Client: A tyrosine on a loop, in a site rich in aromatic rings, is the landmark of my target, the putative damage-inducible protein DinB from Bacteroidota. I have a 67-residue minibinder designed against it.

The target sequence, possibly a single domain: MLHATITTAAPAASLASLTRDYAVYNEWANQQLVDWLQAKPAHLADEAVPSSFAGIKQTLFHIWQVQSFWLGALQGREPEIAYGAVFMGSVEDVYADILQQSAAFTSYIRSLGDEELEEICYVDIPFVGEVMRPVFEIVQHTMNHSSYHRGQLITIGHQLGWHDAPMTDYMFYLLRVK

The starting binder: DDDDDEDLSEEAKAIKKKLKKNIKKIAKKIVAENGLDEEDEEALVKKLLKEAYETWHFHFGIDLSKN

This is the structural model for those sequences.
């Protein structure tokens, strides 16, 4: 029988702590998936498999690109993204790139003060329009987006015959890692 | 406007329609301002639509292109 209650506890969580901790989770989850993928045959990780982006390599590259885009926007620079580009580097290159960039993203978000997390970030995306959202919402979007595509990596892995993907569930992270 | 978009949601169809309309307006303005012709306008519309569809796929995962 499920027993669940809502209790009063000392405040340890806030908008700011959640925002920073979510970036840490995202970095951890990317690390788990890369460690798993590094043990797999590189030619299979390079293989086109039908999905939003074809296969492991292109899906990881897309995660990297979106994380890079929003990190750049948060830092006040114009990120250089070639929309529609196919990544022509090695799977090992994308593995290294996403880990390095995820760490940079986490480090930057953790460097921001509470008030800075609530400041408005402005981006004008051609063909889409203006984005005027608090920093913490952009972080939330970016981490949600990465989680979405990490789920696709697991499904692509199943199609490649891989059933040993690591546990990257957020509740698992909260209970066993955080 | 000449495509069968049955694979697209009603929201995606509306987005595609607005994009096509806006891009045609932008292309006409650029062509007029630079003394270009109708062939150049058609080429510019095609290029800008491709870029717009790639942008929407990148940011939102919506494939507005044919196929």

Consultant: All structures and binding outcomes here are computed predictions, with no assay behind them. Your tyrosine is target Tyr83, and the binder's second helix meets it through Glu54, Thr55, Phe58 and His59. On another loop, target Phe127 lies against binder Leu19 and Ile23 from the first helix and Glu51 and Ala52 from the second.

Client: What does the binder substitution p.Glu51Leu do?

Consultant: Predicted affinity is essentially unchanged. Either side chain rests against target Phe127, which suggests that this contact does not need the charge. The starting design remains the current lead.

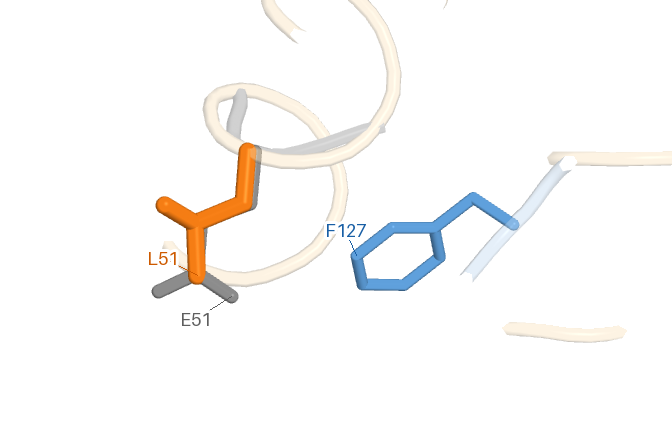
The substitution p.Glu51Leu beside target Phe127, with the old side chain gray, the new one orange and the target blue. Here and below, any dashes link polar atoms that lie close in one sampled model; only those that persist from model to model count as bonds in the text.

Client: And p.His59Leu, further along that helix?

Consultant: It is predicted to impair binding and is dropped. Binder His59 touches target Phe69, Tyr83 and Ile125 and hydrogen-bonds to the tyrosine. Leucine keeps only Phe69 and Ile125, and binder Phe58 also loses target His62. A flat ring may span this pocket better than a branched chain.

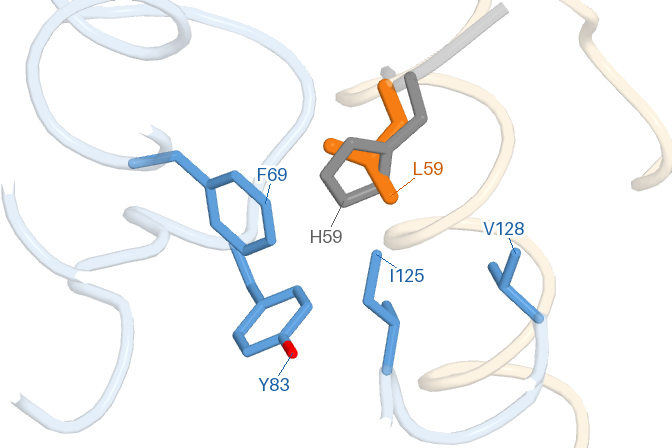
The substitution p.His59Leu with target Phe69, Tyr83, Ile125 and Val128.

Client: What about p.Phe58Leu next door?

Consultant: Predicted affinity decreases, so phenylalanine stays. Its ring lies among target His62, Gln65, Val66, Ile81 and Tyr83. Leucine makes a backbone hydrogen bond to His62 but stops packing against that residue and Val66, probably because it fills less of the pocket.

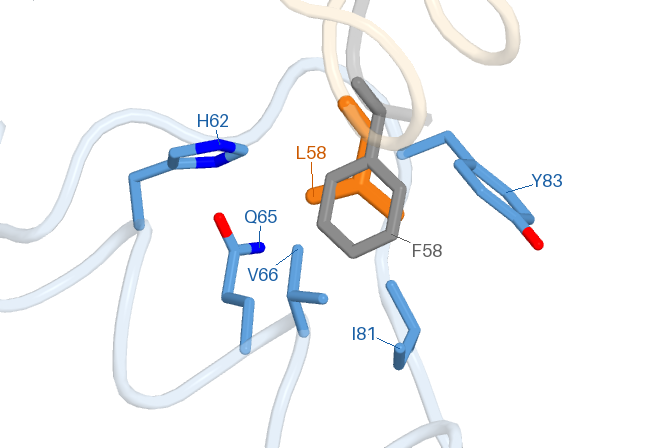
The substitution p.Phe58Leu among target His62, Gln65, Val66, Ile81 and Tyr83.

Client: Suppose a candidate combines p.Glu51Leu, p.Glu54Asp and p.His59Phe.

Consultant: That gives a predicted gain, and all three enter the current lead. Binder Leu51 still meets target Phe127, and binder Asp54 still meets target Tyr83 and Gly84. Binder Phe59 gives up the hydrogen bond to target Tyr83, keeps the histidine's packing partners and adds target Trp70. A nonpolar ring plausibly suits these aromatic surroundings, though the combination prevents crediting any one substitution.

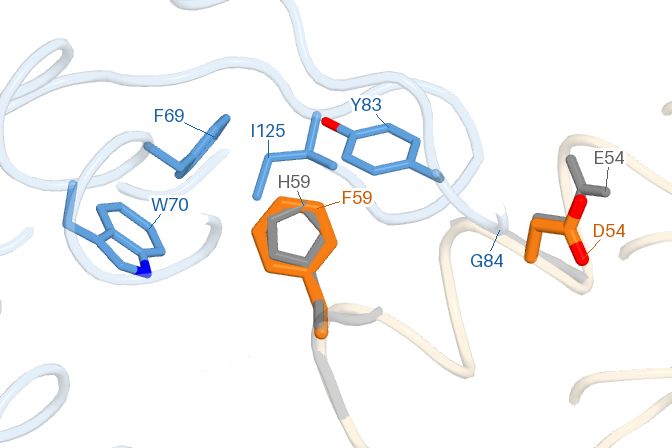
The substitutions p.His59Phe and p.Glu54Asp with target Phe69, Trp70, Tyr83, Gly84 and Ile125.

Client: How does p.Phe58Val fare on that background?

Consultant: Predicted affinity falls steeply, and the candidate is set aside. Valine reaches target Ile81 and Tyr83 but misses the helical residues His62, Gln65 and Val66, while binder Phe59 loses target Trp70. It appears too short to bridge from loop to helix.

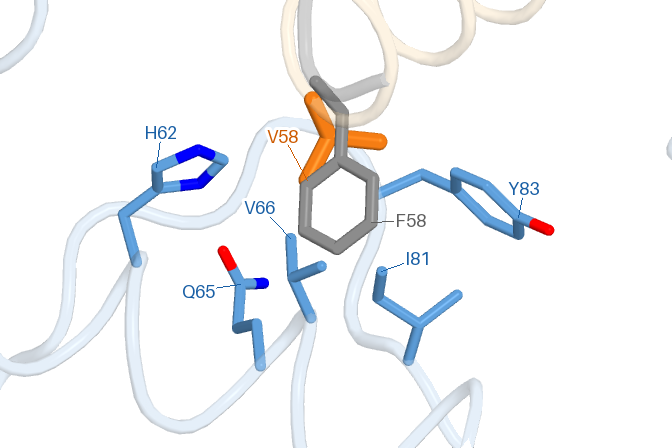
The substitution p.Phe58Val with target His62, Gln65, Val66, Ile81 and Tyr83.

Client: And p.Phe59Arg?

Consultant: It is predicted to be very harmful, so Phe59 stays. The ring nestles among target Phe69, Trp70, Tyr83 and Ile125, whereas the arginine candidate cannot be placed reliably enough to describe its contacts. The cost of burying a charge is a possible cause.

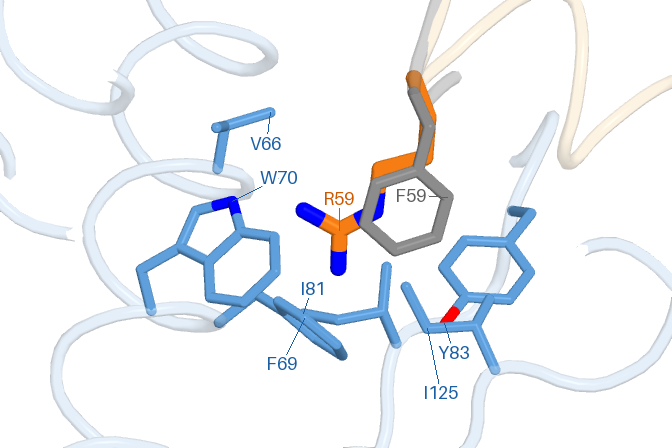
The p.Phe59Arg candidate laid onto the earlier design's pose, with target Val66, Phe69, Trp70, Ile81, Tyr83 and Ile125.

Client: What happens with p.Gly61Asp, in the loop after the second helix?

Consultant: Predicted affinity increases, making this the current lead. Glycine has no lasting contact with the target. Aspartate hydrogen-bonds to target Ser52 and Tyr148 and leans against that tyrosine. A carboxylate is a good acceptor for hydroxyl groups, so it probably anchors this loop.

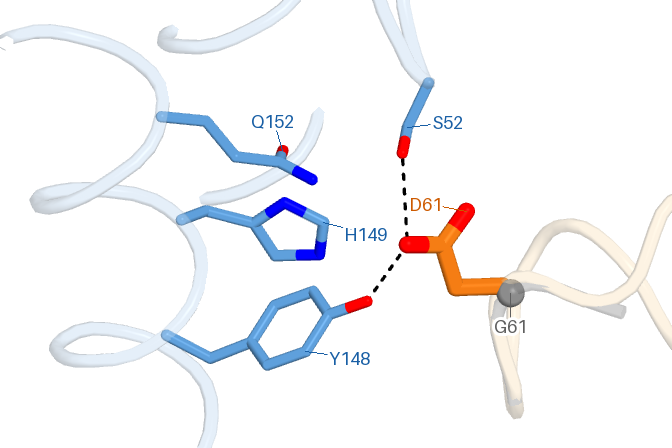
The substitution p.Gly61Asp near target Ser52, Tyr148, His149 and Gln152.

Client: Take p.Asp37Glu, p.Leu51Met and p.Asp61Gly together.

Consultant: The result is a predicted loss, and none is kept. Binder loop position 37 has no stable target partner in either form, and methionine touches target Phe127 as leucine does. Glycine forfeits the hydrogen bonds to target Ser52 and Tyr148, the likeliest cause given the previous candidate.

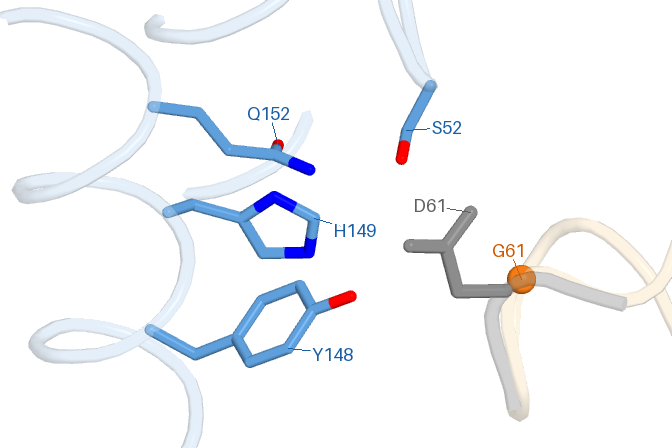
The substitution p.Asp61Gly near target Ser52, Tyr148, His149 and Gln152.

Client: What of p.His57Arg, p.Phe59Tyr and p.Asp61Trp?

Consultant: They are predicted to impair binding severely, so the current lead stands. Binder His57 hydrogen-bonds to the backbone of target Ser52 and rests on target Phe53, while arginine only grazes them. Binder Tyr59 gains a hydrogen bond to target Tyr83 but loses Trp70. Binder Trp61 trades the aspartate's hydrogen bonds for others to target His62 and His149, and lies against Phe53, His145, Tyr148 and His149. New contacts evidently do not guarantee a predicted gain, and the blame cannot be assigned to one substitution.

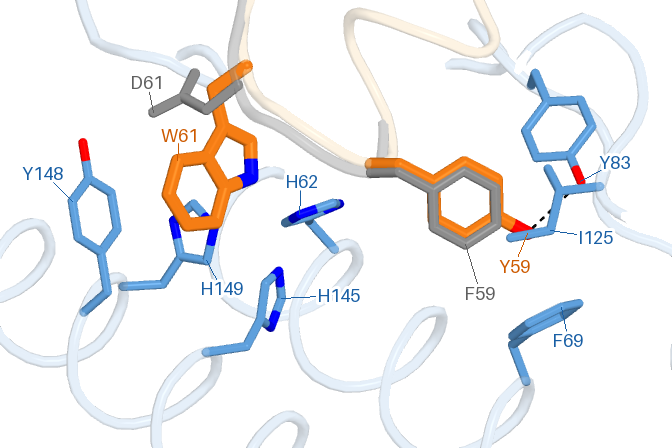
The substitutions p.Asp61Trp and p.Phe59Tyr with target His62, Phe69, Tyr83, Ile125, His145, Tyr148 and His149.

Client: And p.Asp3Glu with p.Leu51Glu and p.Asp61Gly?

Consultant: Predicted affinity decreases, and the set is discarded. Binder position 3 makes no persistent contact either way, and position 51 keeps target Phe127. Glycine again gives up target Ser52 and Tyr148, which probably matters most. The current lead's hydrogen bond from the backbone of binder Phe58 to target His62 also disappears.

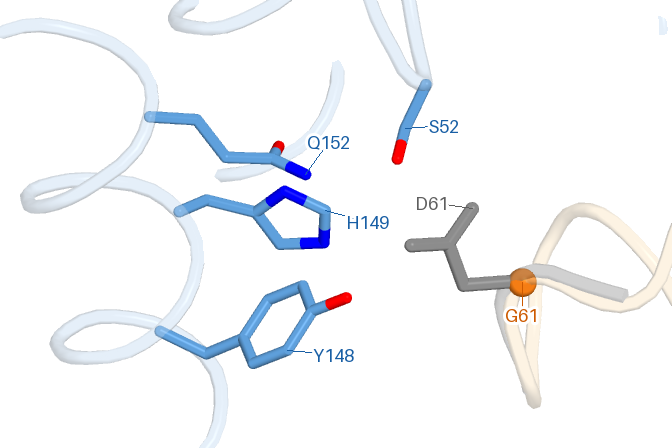
The substitution p.Asp61Gly in this candidate, with target Ser52, Tyr148, His149 and Gln152.

Client: How about p.Asp54Phe, p.His57Ile and p.Phe58Val?

Consultant: That brings a large predicted loss, and nothing carries forward. The binder shifts on the target. Its Phe54 meets target Phe69 and Tyr83, leaving Gly84; its Ile57 keeps target Phe53 without the bond to Ser52; and its Val58 leaves the old pocket, touching only target Phe69. Binder Leu51 and Thr55 pick up target Pro126, with the threonine leaving target Tyr83. Binder Trp56 now rests on target Phe127, losing its bond to that backbone and its contact with target Val128. Valine alone is already predicted to be very harmful, but the others may contribute.

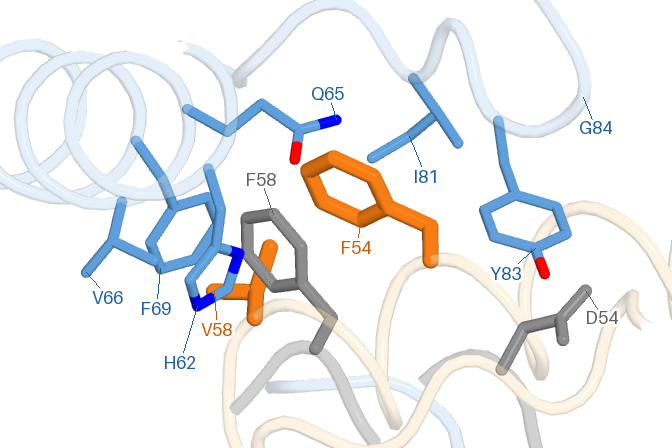
The substitutions p.Phe58Val and p.Asp54Phe with target His62, Gln65, Val66, Phe69, Ile81, Tyr83 and Gly84.

Client: What does p.Phe58Leu do in the current lead?

Consultant: Predicted affinity drops sharply, so the ring is retained. Leucine holds target Gln65, Ile81 and Tyr83 but loses Val66 and His62, including the backbone hydrogen bond. As before, a smaller side chain seems to underfill the pocket.

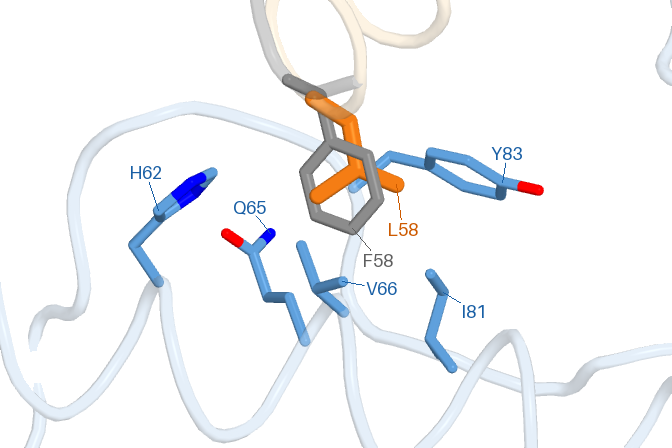
The substitution p.Phe58Leu on this background, with target His62, Gln65, Val66, Ile81 and Tyr83.

Client: And p.Phe59Glu?

Consultant: It is predicted to be highly harmful and is not adopted. Glutamate keeps target Ile125 but loses Phe69, Trp70 and Tyr83. Together with the arginine result, this suggests that the pocket tolerates neither charge.

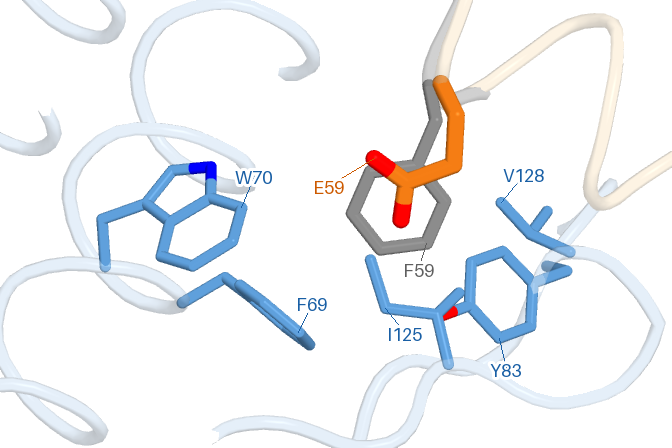
The substitution p.Phe59Glu with target Phe69, Trp70, Tyr83, Ile125 and Val128.

Client: What about p.Thr55Ile, in the second helix?

Consultant: It is predicted to improve binding and joins the current lead. Threonine touches only target Tyr83, whereas isoleucine also reaches Pro126 and Phe127. Binder Leu51 gains target Tyr83 too. The larger, nonpolar side chain probably fills the space between these target loops.

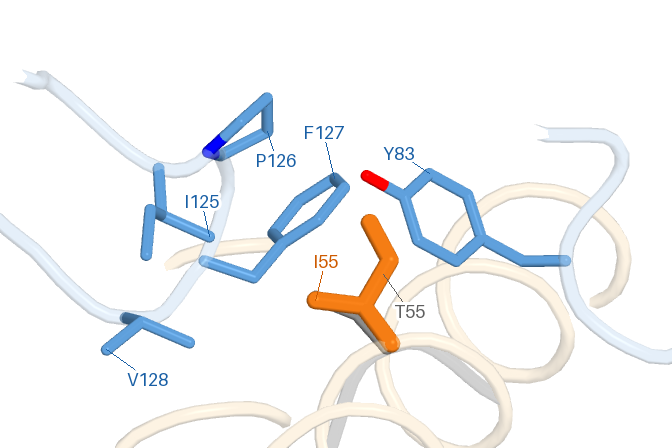
The substitution p.Thr55Ile with target Tyr83, Ile125, Pro126, Phe127 and Val128.

Client: Consider p.Asp54Glu, p.His57Asn and p.Asp61Gly.

Consultant: This candidate shows a predicted loss and is passed over. Binder position 54 keeps target Tyr83 and Gly84, but asparagine loses the bond to the target Ser52 backbone and merely brushes Phe53. Glycine removes the aspartate's hydrogen bonds, which now reach target Gln152 as well as Ser52 and Tyr148. Binder Phe58 also loses its backbone bond to target His62. The thinner polar network is a likely cause.

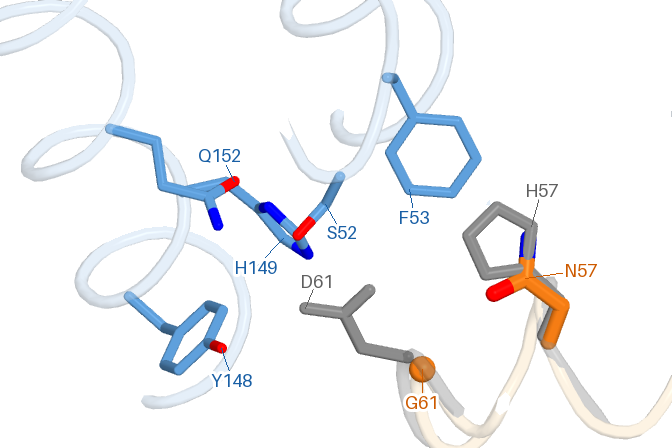
The substitutions p.Asp61Gly and p.His57Asn with target Ser52, Phe53, Tyr148, His149 and Gln152.

Client: And p.Val31Ile, in the first helix?

Consultant: It is predicted to be harmless but no real help, so valine stays. Neither side chain engages the target consistently.

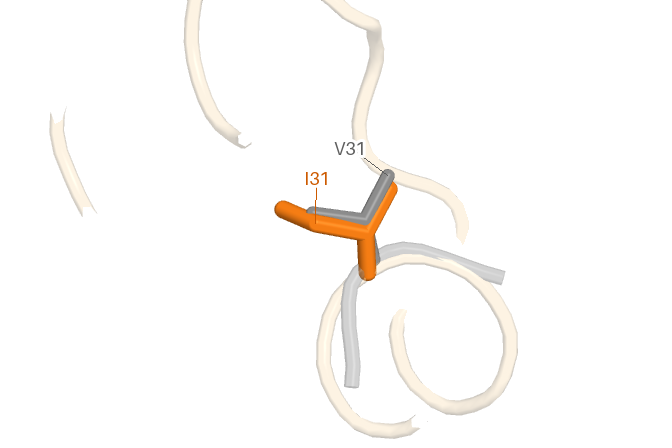
The substitution p.Val31Ile, with no target residue near enough to draw.

Client: Which design comes out best overall?

Consultant: The one carrying p.Glu51Leu, p.Glu54Asp, p.Thr55Ile, p.His59Phe and p.Gly61Asp. Its predicted binding is far better than the starting design's, and its interface is modelled with confidence.

Its sequence: DDDDDEDLSEEAKAIKKKLKKNIKKIAKKIVAENGLDEEDEEALVKKLLKLAYDIWHFFFDIDLSKN

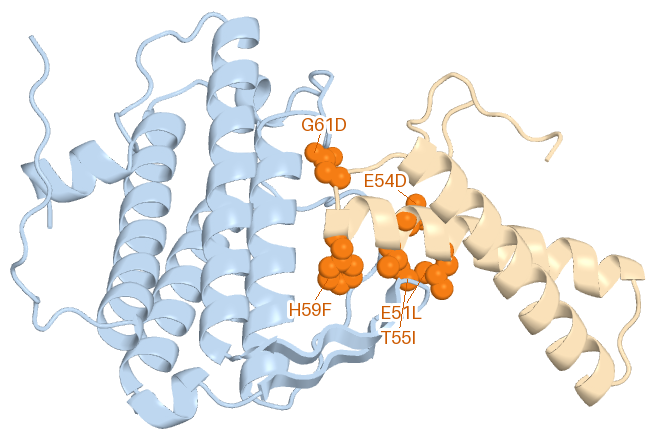
The whole final complex, with the target pale blue, the binder pale orange and the side chains that differ from the start as orange spheres.

Client: So what does this target want from a binder?

Consultant: The predictions favor neighboring phenylalanines on a helix: binder Phe58 spanning from target Tyr83 to His62 and Val66, and binder Phe59 among target Phe69, Trp70 and Ile125. They favor nonpolar isoleucine at binder position 55, between target Tyr83 and Phe127, and aspartate at 61 to bond with target Ser52, Tyr148 and Gln152.

Binder His57 seems worth keeping, although it changes only alongside other substitutions, while position 51 accepts glutamate or leucine. Binder Leu19, Ile23, Ala52, Trp56 and Phe60 cover target Phe127 and Val128, but no candidate tests them. The predictions argue against smaller aliphatic side chains at binder position 58, leucine or either charge at 59, and glycine at 61.